Mutating a minibinder against ribosomal protein L11 methyltransferase

The target is ribosomal protein L11 methyltransferase from Alphaproteobacteria, or possibly one domain of it.

Target sequence: MQFQFNSNSSVMGTENVAERIEEMVRQKLARYEERLTRVEVHVADENGSKHGADDKHCTIEARPRGGKPIGVTEKAAKVDDAARKAANTLAQRLERHFGKGEKHRHEPRPDKVL

The site consists of a strand near the target's N terminus and the acidic face of the helix beside it. The binder is a 79-residue minibinder.

Starting binder: DRRWGRIVLTRDNPDLDDLNRALSAAQRAFPFRAYVFNEGGRVTAYLRFDARGLSPEEIERRARRIAEEVVREYRRVIA

Computed backbone of the complex, before any changes:
């Protein structure tokens, strides 16, 4: 799964913030990793927001293998929170998208046989 | 700990759509991650690739190849 992070303002300012967001996104999407070719994260500061508004935007777009991109956008006062909300929403959409084909769980449980 | 290789590319006032297309194209040829920051038109791209099991010389060679591929793709896109 390829990963790209884009920021359009100094709201990010550091590679460390992008790395933290990547780790969180990969954790939330881990069960879909083999079925996704690419994930893109775009963060932006909303120009002209009045104080007290959720002025950070995060868009996360996931590309299924051989499929159309699936994207979500969320807002929050802080970039990490916007990204976390977007990753949660995207995970729910991916579950619906892939869950139609995953009806079975058949796991031999060693603790049940022992 | 050499878990990844790191490349830093900087350009003033690139077309961001062209840059994103170039990064996407280069990522099809070489597995790497991209962190792109646009601060008032000065754009910095941090590229990372898996360096586990590579010697320092191999890391340097891979980094150079990735950087060259990104630059080549960018020039192709803006041509």
């Amino acid at each position: 799964m390829q990963f790209q992070f884009n920021s359009n303002s100094s709201v990010m300012g550091t590679e460390n913030v992008a790395e933290r967001i990547e780790e969180m996104v990969r954790q939330k999407l881990a069960r879909y990793e083999e079925r996704l070719t690419r994930v893109e994260v775009h963060v932006a500061d909303e120009n002209g927001s009045k104080h007290g508004a959720d002025d950070k935007h995060c868009t996360i777009e996931a590309r299924p293998r051989g499929g159309k991109p699936i994207g979500v956008t969320e807002k929050a006062a802080k970039v990490d929170d916007a990204a976390r909300k977007a990753a949660n929403t995207l995970a729910q959409r991916l579950e619906r998208h892939f869950g139609k084909g995953e009806k079975h769980r058949h796991e031999p449980r060693p603790d049940k046989v022992l | 700990d050499r878990r990844w290789g790191r490349i830093v590319l900087t350009r003033d006032n690139p077309d961001l759509d062209d840059l994103n297309r170039a990064l996407s194209a280069a990522q099809r040829a070489f597995p790497f991650r991209a962190y792109v920051f646009n601060e008032g038109g000065r754009v910095t791209a941090y590229l990372r690739f898996d360096a586990r099991g590579l010697s320092p010389e191999e890391i340097e060679r891979r980094a150079r190849r990735i950087a060259e591929e990104v630059v080549r793709e960018y020039r192709r896109v803006i041509a």

All structures and binding outcomes here come from computational prediction, not from measurement.

In the starting model, A34, V36 and N38 on the binder's second strand form backbone hydrogen bonds along target F3, F5, S7 and S9. Binder Y35 and F37 lie against the target's strand and helix, while binder R6, R33 and R48 form salt bridges with the helix's glutamates. The binder's first helix adds hydrogen bonds to target Q4 and R38. Each variant is made from the incumbent, the best design so far, and compared with it.

1. Y35->K and N38->H change the binder's second strand. Y35 lies against target F3, F5, E15, A18 and E19 and hydrogen-bonds to E22, while N38 pairs with the backbone of target S7 and S9. The binder bearing both is predicted to engage the target far less tightly than the incumbent does. No reliable pose emerges. Losing the ring's broad packing is a plausible cause, but the two mutations cannot be separated.

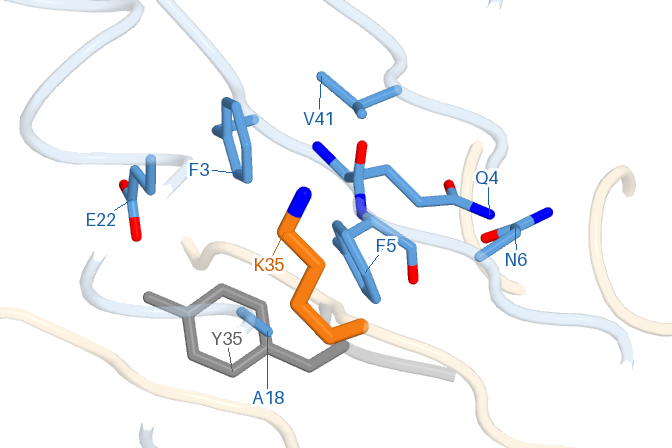
Y35->K laid onto the earlier pose, with the old side chain gray, the new one orange and target residues, including F3, F5, A18 and E22, blue. Here and below, any dashes link polar atoms that lie close in one sampled model; the text follows the consensus of the predictions, so the two can differ.

2. N20->E replaces an asparagine on the binder's first helix that hydrogen-bonds to target Q4. Were the binder to take it on, the expected result would be essentially no change in binding, so the incumbent stays. E20 bonds to target N6 instead and binder S24 picks up Q4, while binder R6 stops packing against target E15. The new carboxylate also sits near target E40, so gains and costs may cancel.

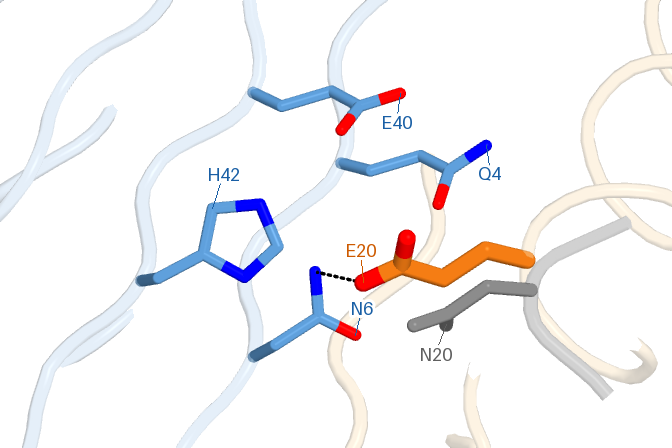
N20->E with target Q4, N6, E40 and H42.

3. N20->Y alters the same partner of target Q4, and V36->D replaces a second-strand valine that pairs with target F5 and S7 and rests against N6. In this variant, the binder's predicted hold on the target is far weaker. The binder cannot be placed with confidence. Aspartate is a poor strand former and tyrosine is bulky, so either could be responsible.

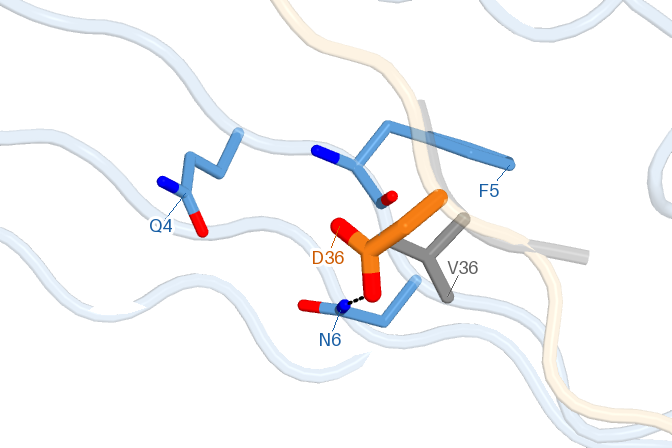
V36->D with target Q4, F5 and N6.

4. A34->E puts a charge on the binder's second strand, where alanine pairs with the backbone of target F3 and F5. When it is modeled, the complex is destabilized. The pose becomes uncertain, perhaps because a long, charged side chain is hard to accommodate where the two strands meet.

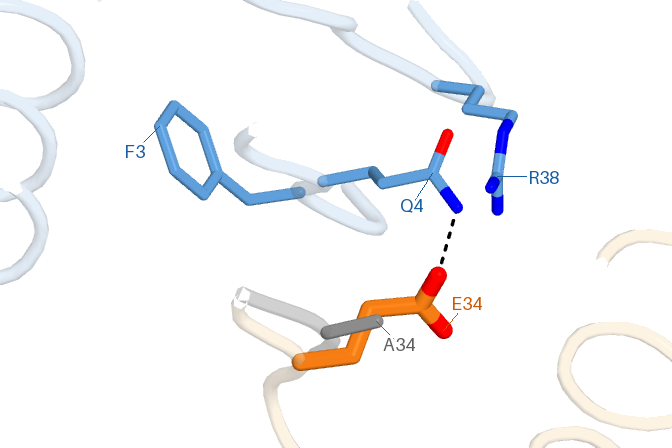
A34->E with target F3, Q4 and R38.

5. R33->W replaces a second-strand arginine that lies against target E22 and forms a salt bridge with it. What this variant does to predicted binding is reduce it. There is no dependable pose to inspect, but tryptophan cannot supply the positive charge, which probably matters against this acidic helix.

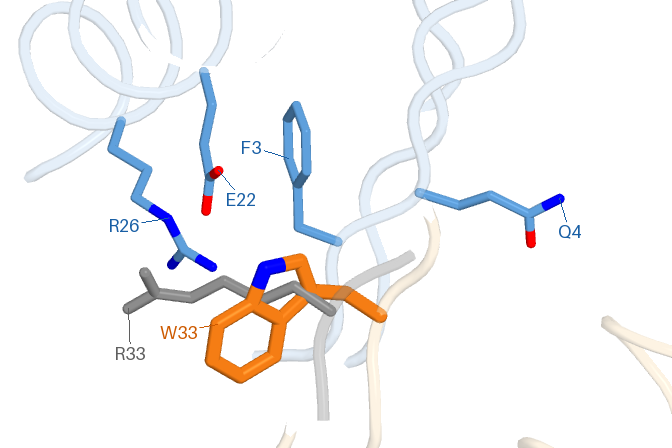
R33->W with target F3, Q4, E22 and R26.

6. W4->H changes a tryptophan on the binder's first strand that only grazes target E19. The binder bearing it is predicted to engage the target more tightly, and it becomes the incumbent. H4 makes no persistent target contact, and binder R48 stops packing against target E15 while keeping its salt bridges. These contacts do not explain the gain.

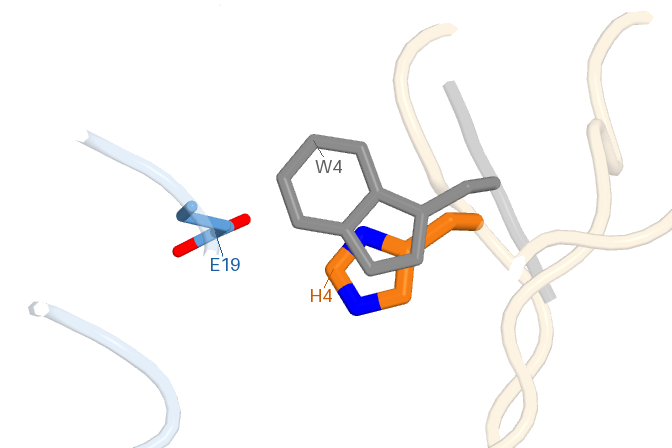
W4->H with target E19.

7. L23->Q and Q27->I both fall on the binder's first helix. L23 rests against target Q4, while Q27 lies against target Q2 and hydrogen-bonds to Q2, R38 and the F3 backbone. Were the binder to take on both, the predicted result would be a large loss of binding. No clear pose survives. Lost leucine packing or a beta-branched residue in the helix could each contribute.

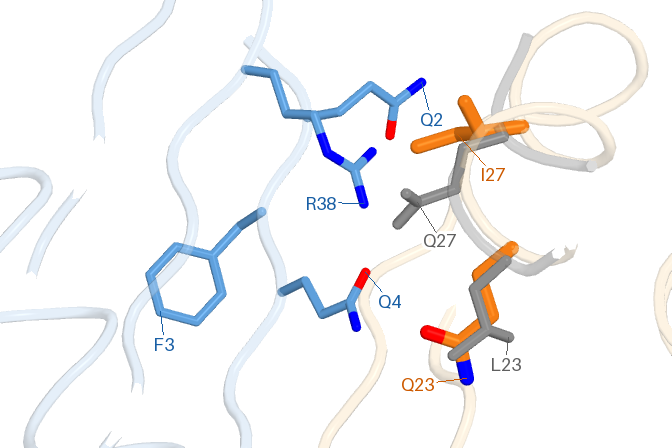
Q27->I and L23->Q laid onto the earlier pose, with target Q2, F3, Q4 and R38.

8. R48->E reverses the charge of a third-strand residue that forms salt bridges with target E15 and E19. In this variant, the binder's computed hold is far weaker. The model finds no convincing placement, most likely because attraction to those glutamates has become repulsion.

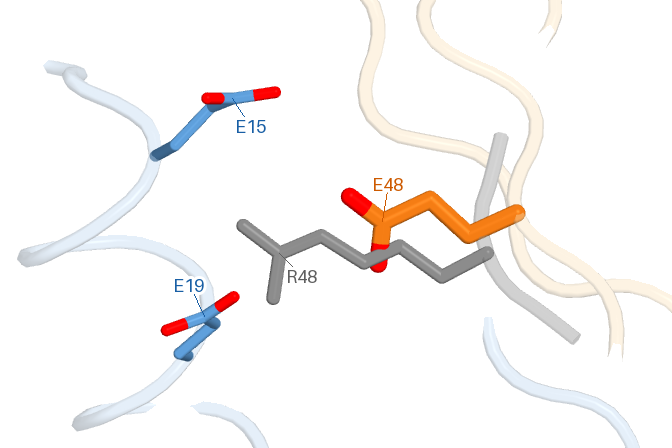
R48->E with target E15 and E19.

9. N20->F puts a ring on the binder's first helix, where asparagine hydrogen-bonds to target Q4. When it is modeled, the complex is strongly destabilized. The pose is unresolved. Since glutamate is tolerated here, the likely trouble is a bulky, nonpolar group facing a polar patch.

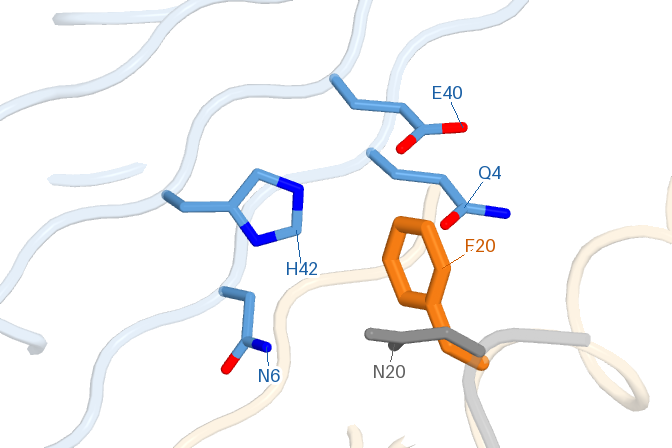
N20->F with target Q4, N6, E40 and H42.

10. A34->I enlarges the binder alanine that pairs with target F3 and F5. What it does to predicted binding, relative to the incumbent, is reduce it. I34 touches target Q4 and keeps the backbone bond to F5 but loses the one to F3, while binder S24 gains a bond to target R38. Taken with A34->E, this suggests that close strand pairing needs a small side chain here.

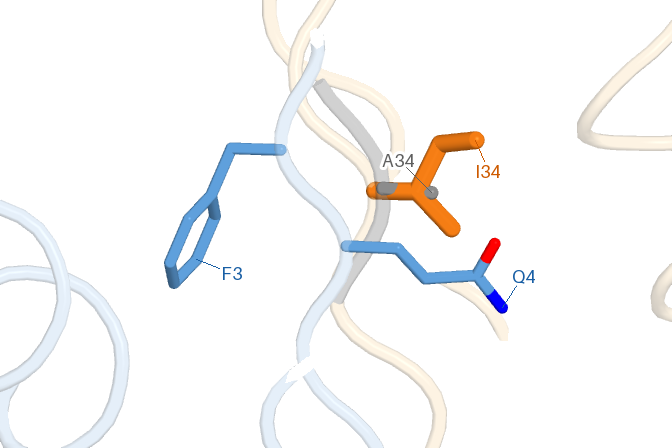
A34->I with target F3 and Q4.

11. N20->D changes the binder's helical contact with target Q4, and Y35->Q removes the ring that covers target F3, E15, A18 and E19 and bonds to E22. The binder bearing both is predicted to engage the target far less tightly. It has no trustworthy pose. The tolerance for glutamate at position 20 points toward the lost tyrosine, though neither mutation is tested alone.

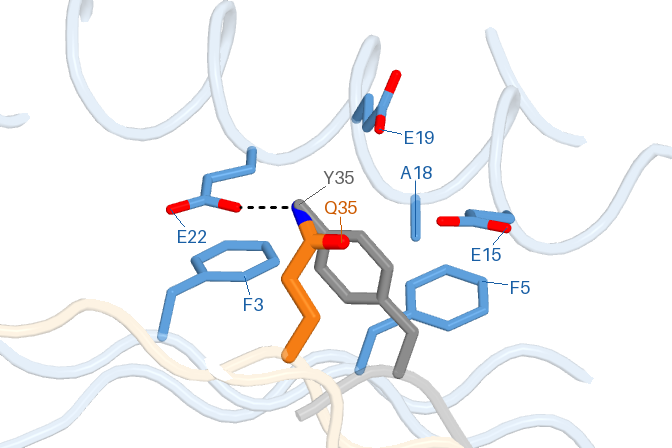
Y35->Q with target F3, F5, E15, A18, E19 and E22.

12. R6->P replaces a first-strand arginine that forms a salt bridge with target E15. Were the binder to take it on, the expected result would be a loss of binding. P6 has no lasting contact with the target. The missing charge probably matters, and proline, which lacks a backbone NH, may also disturb the binder's own sheet.

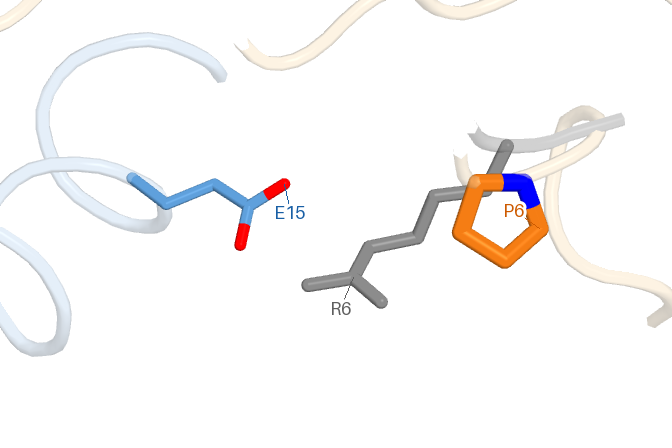
R6->P with target E15.

13. Y35->F removes only the hydroxyl from the binder tyrosine, which bonds to target E22 and lies against F3, E15, A18 and E19. In this variant, the binder's predicted hold is far weaker. Even with the ring retained, no reliable pose forms. The hydroxyl therefore seems essential, probably through its bond to E22, which fits both earlier variants that replace this tyrosine.

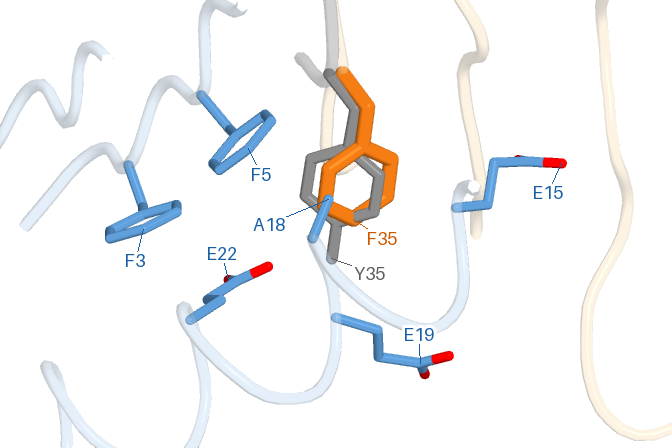
Y35->F with target F3, F5, E15, A18, E19 and E22.

14. R33->Y replaces the binder's salt-bridge partner for target E22, and Y46->N replaces a third-strand ring resting on target E15. When the pair is modeled, the complex is greatly destabilized. The binder's position is left uncertain. R33->W already suggests a cost for losing the arginine, and removing the ring at 46 may add to it.

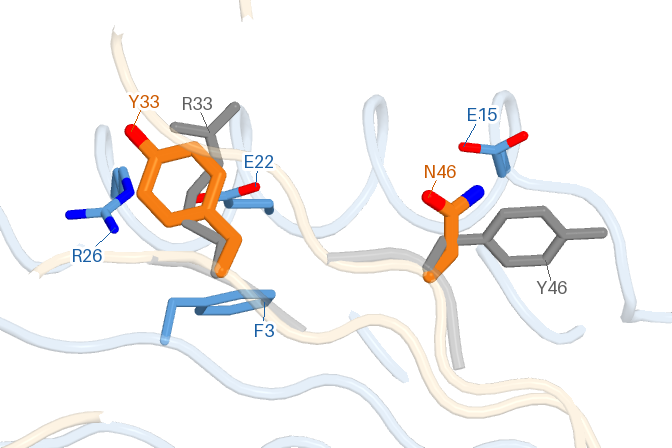
R33->Y and Y46->N laid onto the earlier pose, with target F3, E15, E22 and R26.

15. Q27->M changes the first-helix glutamine that lies against target Q2 and hydrogen-bonds to Q2, F3 and R38. What it does to predicted binding is improve it greatly, and this variant becomes the incumbent. M27 gives up those hydrogen bonds but still rests against Q2. Binder S24 now bonds to target Q2 through both backbone and side chain, and binder R33 reaches target F3. A flexible, unbranched, nonpolar side chain may let the helix settle better. The earlier isoleucine is branched and comes with L23->Q, so it does not contradict this.

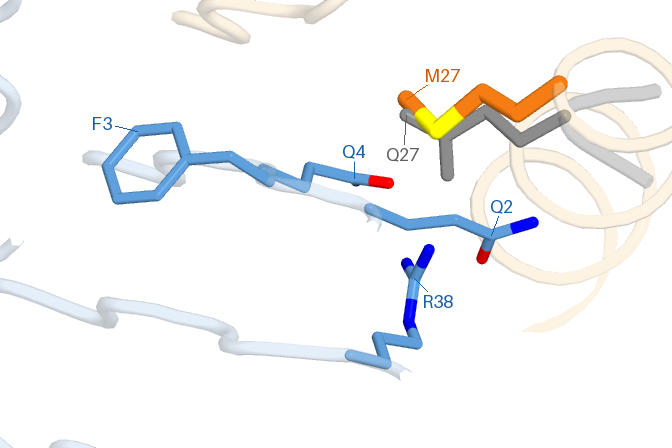
Q27->M with target Q2, F3, Q4 and R38.

16. V43->A trims a valine on the binder's third strand that has no regular contact with the target. The binder bearing it is predicted to engage the target far less tightly than the incumbent does. A43 has no such contact either, yet binder N20 trades its side-chain bond to target Q4 for a backbone one and adds a bond to N6, and binder S24 bonds to target R38. The effect is presumably indirect, perhaps through looser packing within the binder.

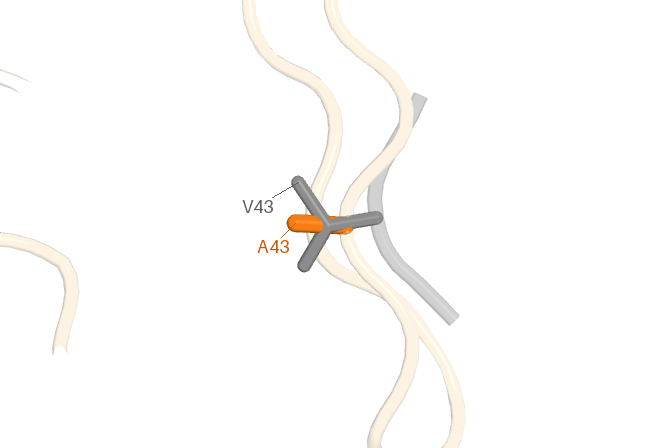
V43->A, with no target residue close enough to be drawn.

17. Y46->F takes the hydroxyl off the third-strand tyrosine that rests on target E15. Were the binder to take it on, the predicted result would be no appreciable change in binding, and the incumbent keeps Y46. F46 lies against the same glutamate, so here, unlike at position 35, the ring appears sufficient.

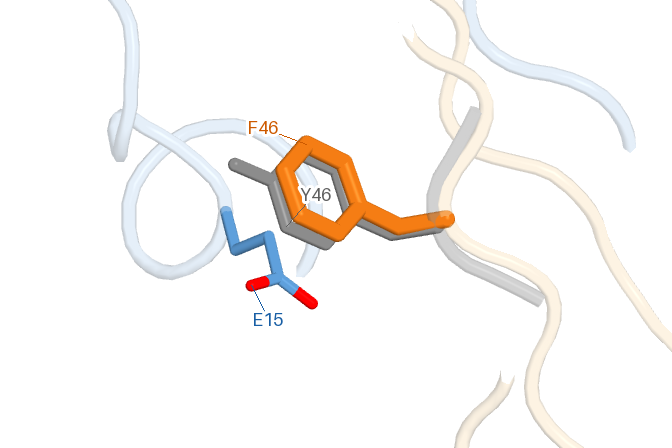
Y46->F with target E15.

18. D1->S changes the binder's N-terminal loop residue, which has no consistent target contact, and S24->A changes a first-helix serine whose backbone and side chain both bond to target Q2. In this variant, the binder's predicted hold is stronger, and both mutations are kept. S1 remains off the interface, A24 retains the backbone bond, and binder R48 packs against target E15 again. Alanine's preference for helices may help, but neither mutation can be credited alone.

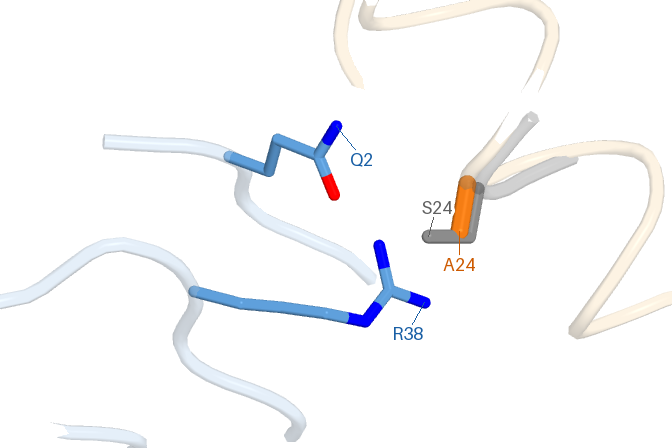
S24->A with target Q2 and R38.

The best design overall carries D1->S, W4->H, S24->A and Q27->M. It is predicted to bind far better than the starting binder, and its interface is modeled with confidence.

Final binder: SRRHGRIVLTRDNPDLDDLNRALAAAMRAFPFRAYVFNEGGRVTAYLRFDARGLSPEEIERRARRIAEEVVREYRRVIA

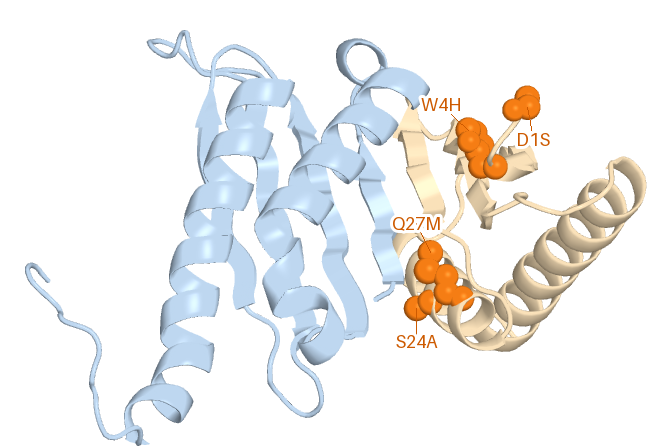
The whole final complex, with the target pale blue, the binder pale orange and the side chains that differ from the start as orange spheres.

The predictions favor a binder whose second strand pairs with target F3, F5 and S7 through positions 34, 36 and 38, with a small residue at 34. Binder position 35 is best kept as tyrosine, whose ring spans the target's strand and helix and whose hydroxyl reaches E22. Binder F37 and E39 also touch the target but are untested. Against the acidic helix, the models favor binder arginines at 6, 33 and 48, and either tyrosine or phenylalanine at 46.

On the binder's first helix, they favor a hydrogen-bonding residue at 20 and methionine at 27. Alanine at 24 is favored together with serine at 1, and histidine is preferred to tryptophan at 4. The changes to avoid, by these predictions, are bulk at 34, an aromatic ring at 20, loss of the hydroxyl at 35, removal or reversal of the positive charges facing the target's glutamates, and trimming binder V43, even though it lies off the interface.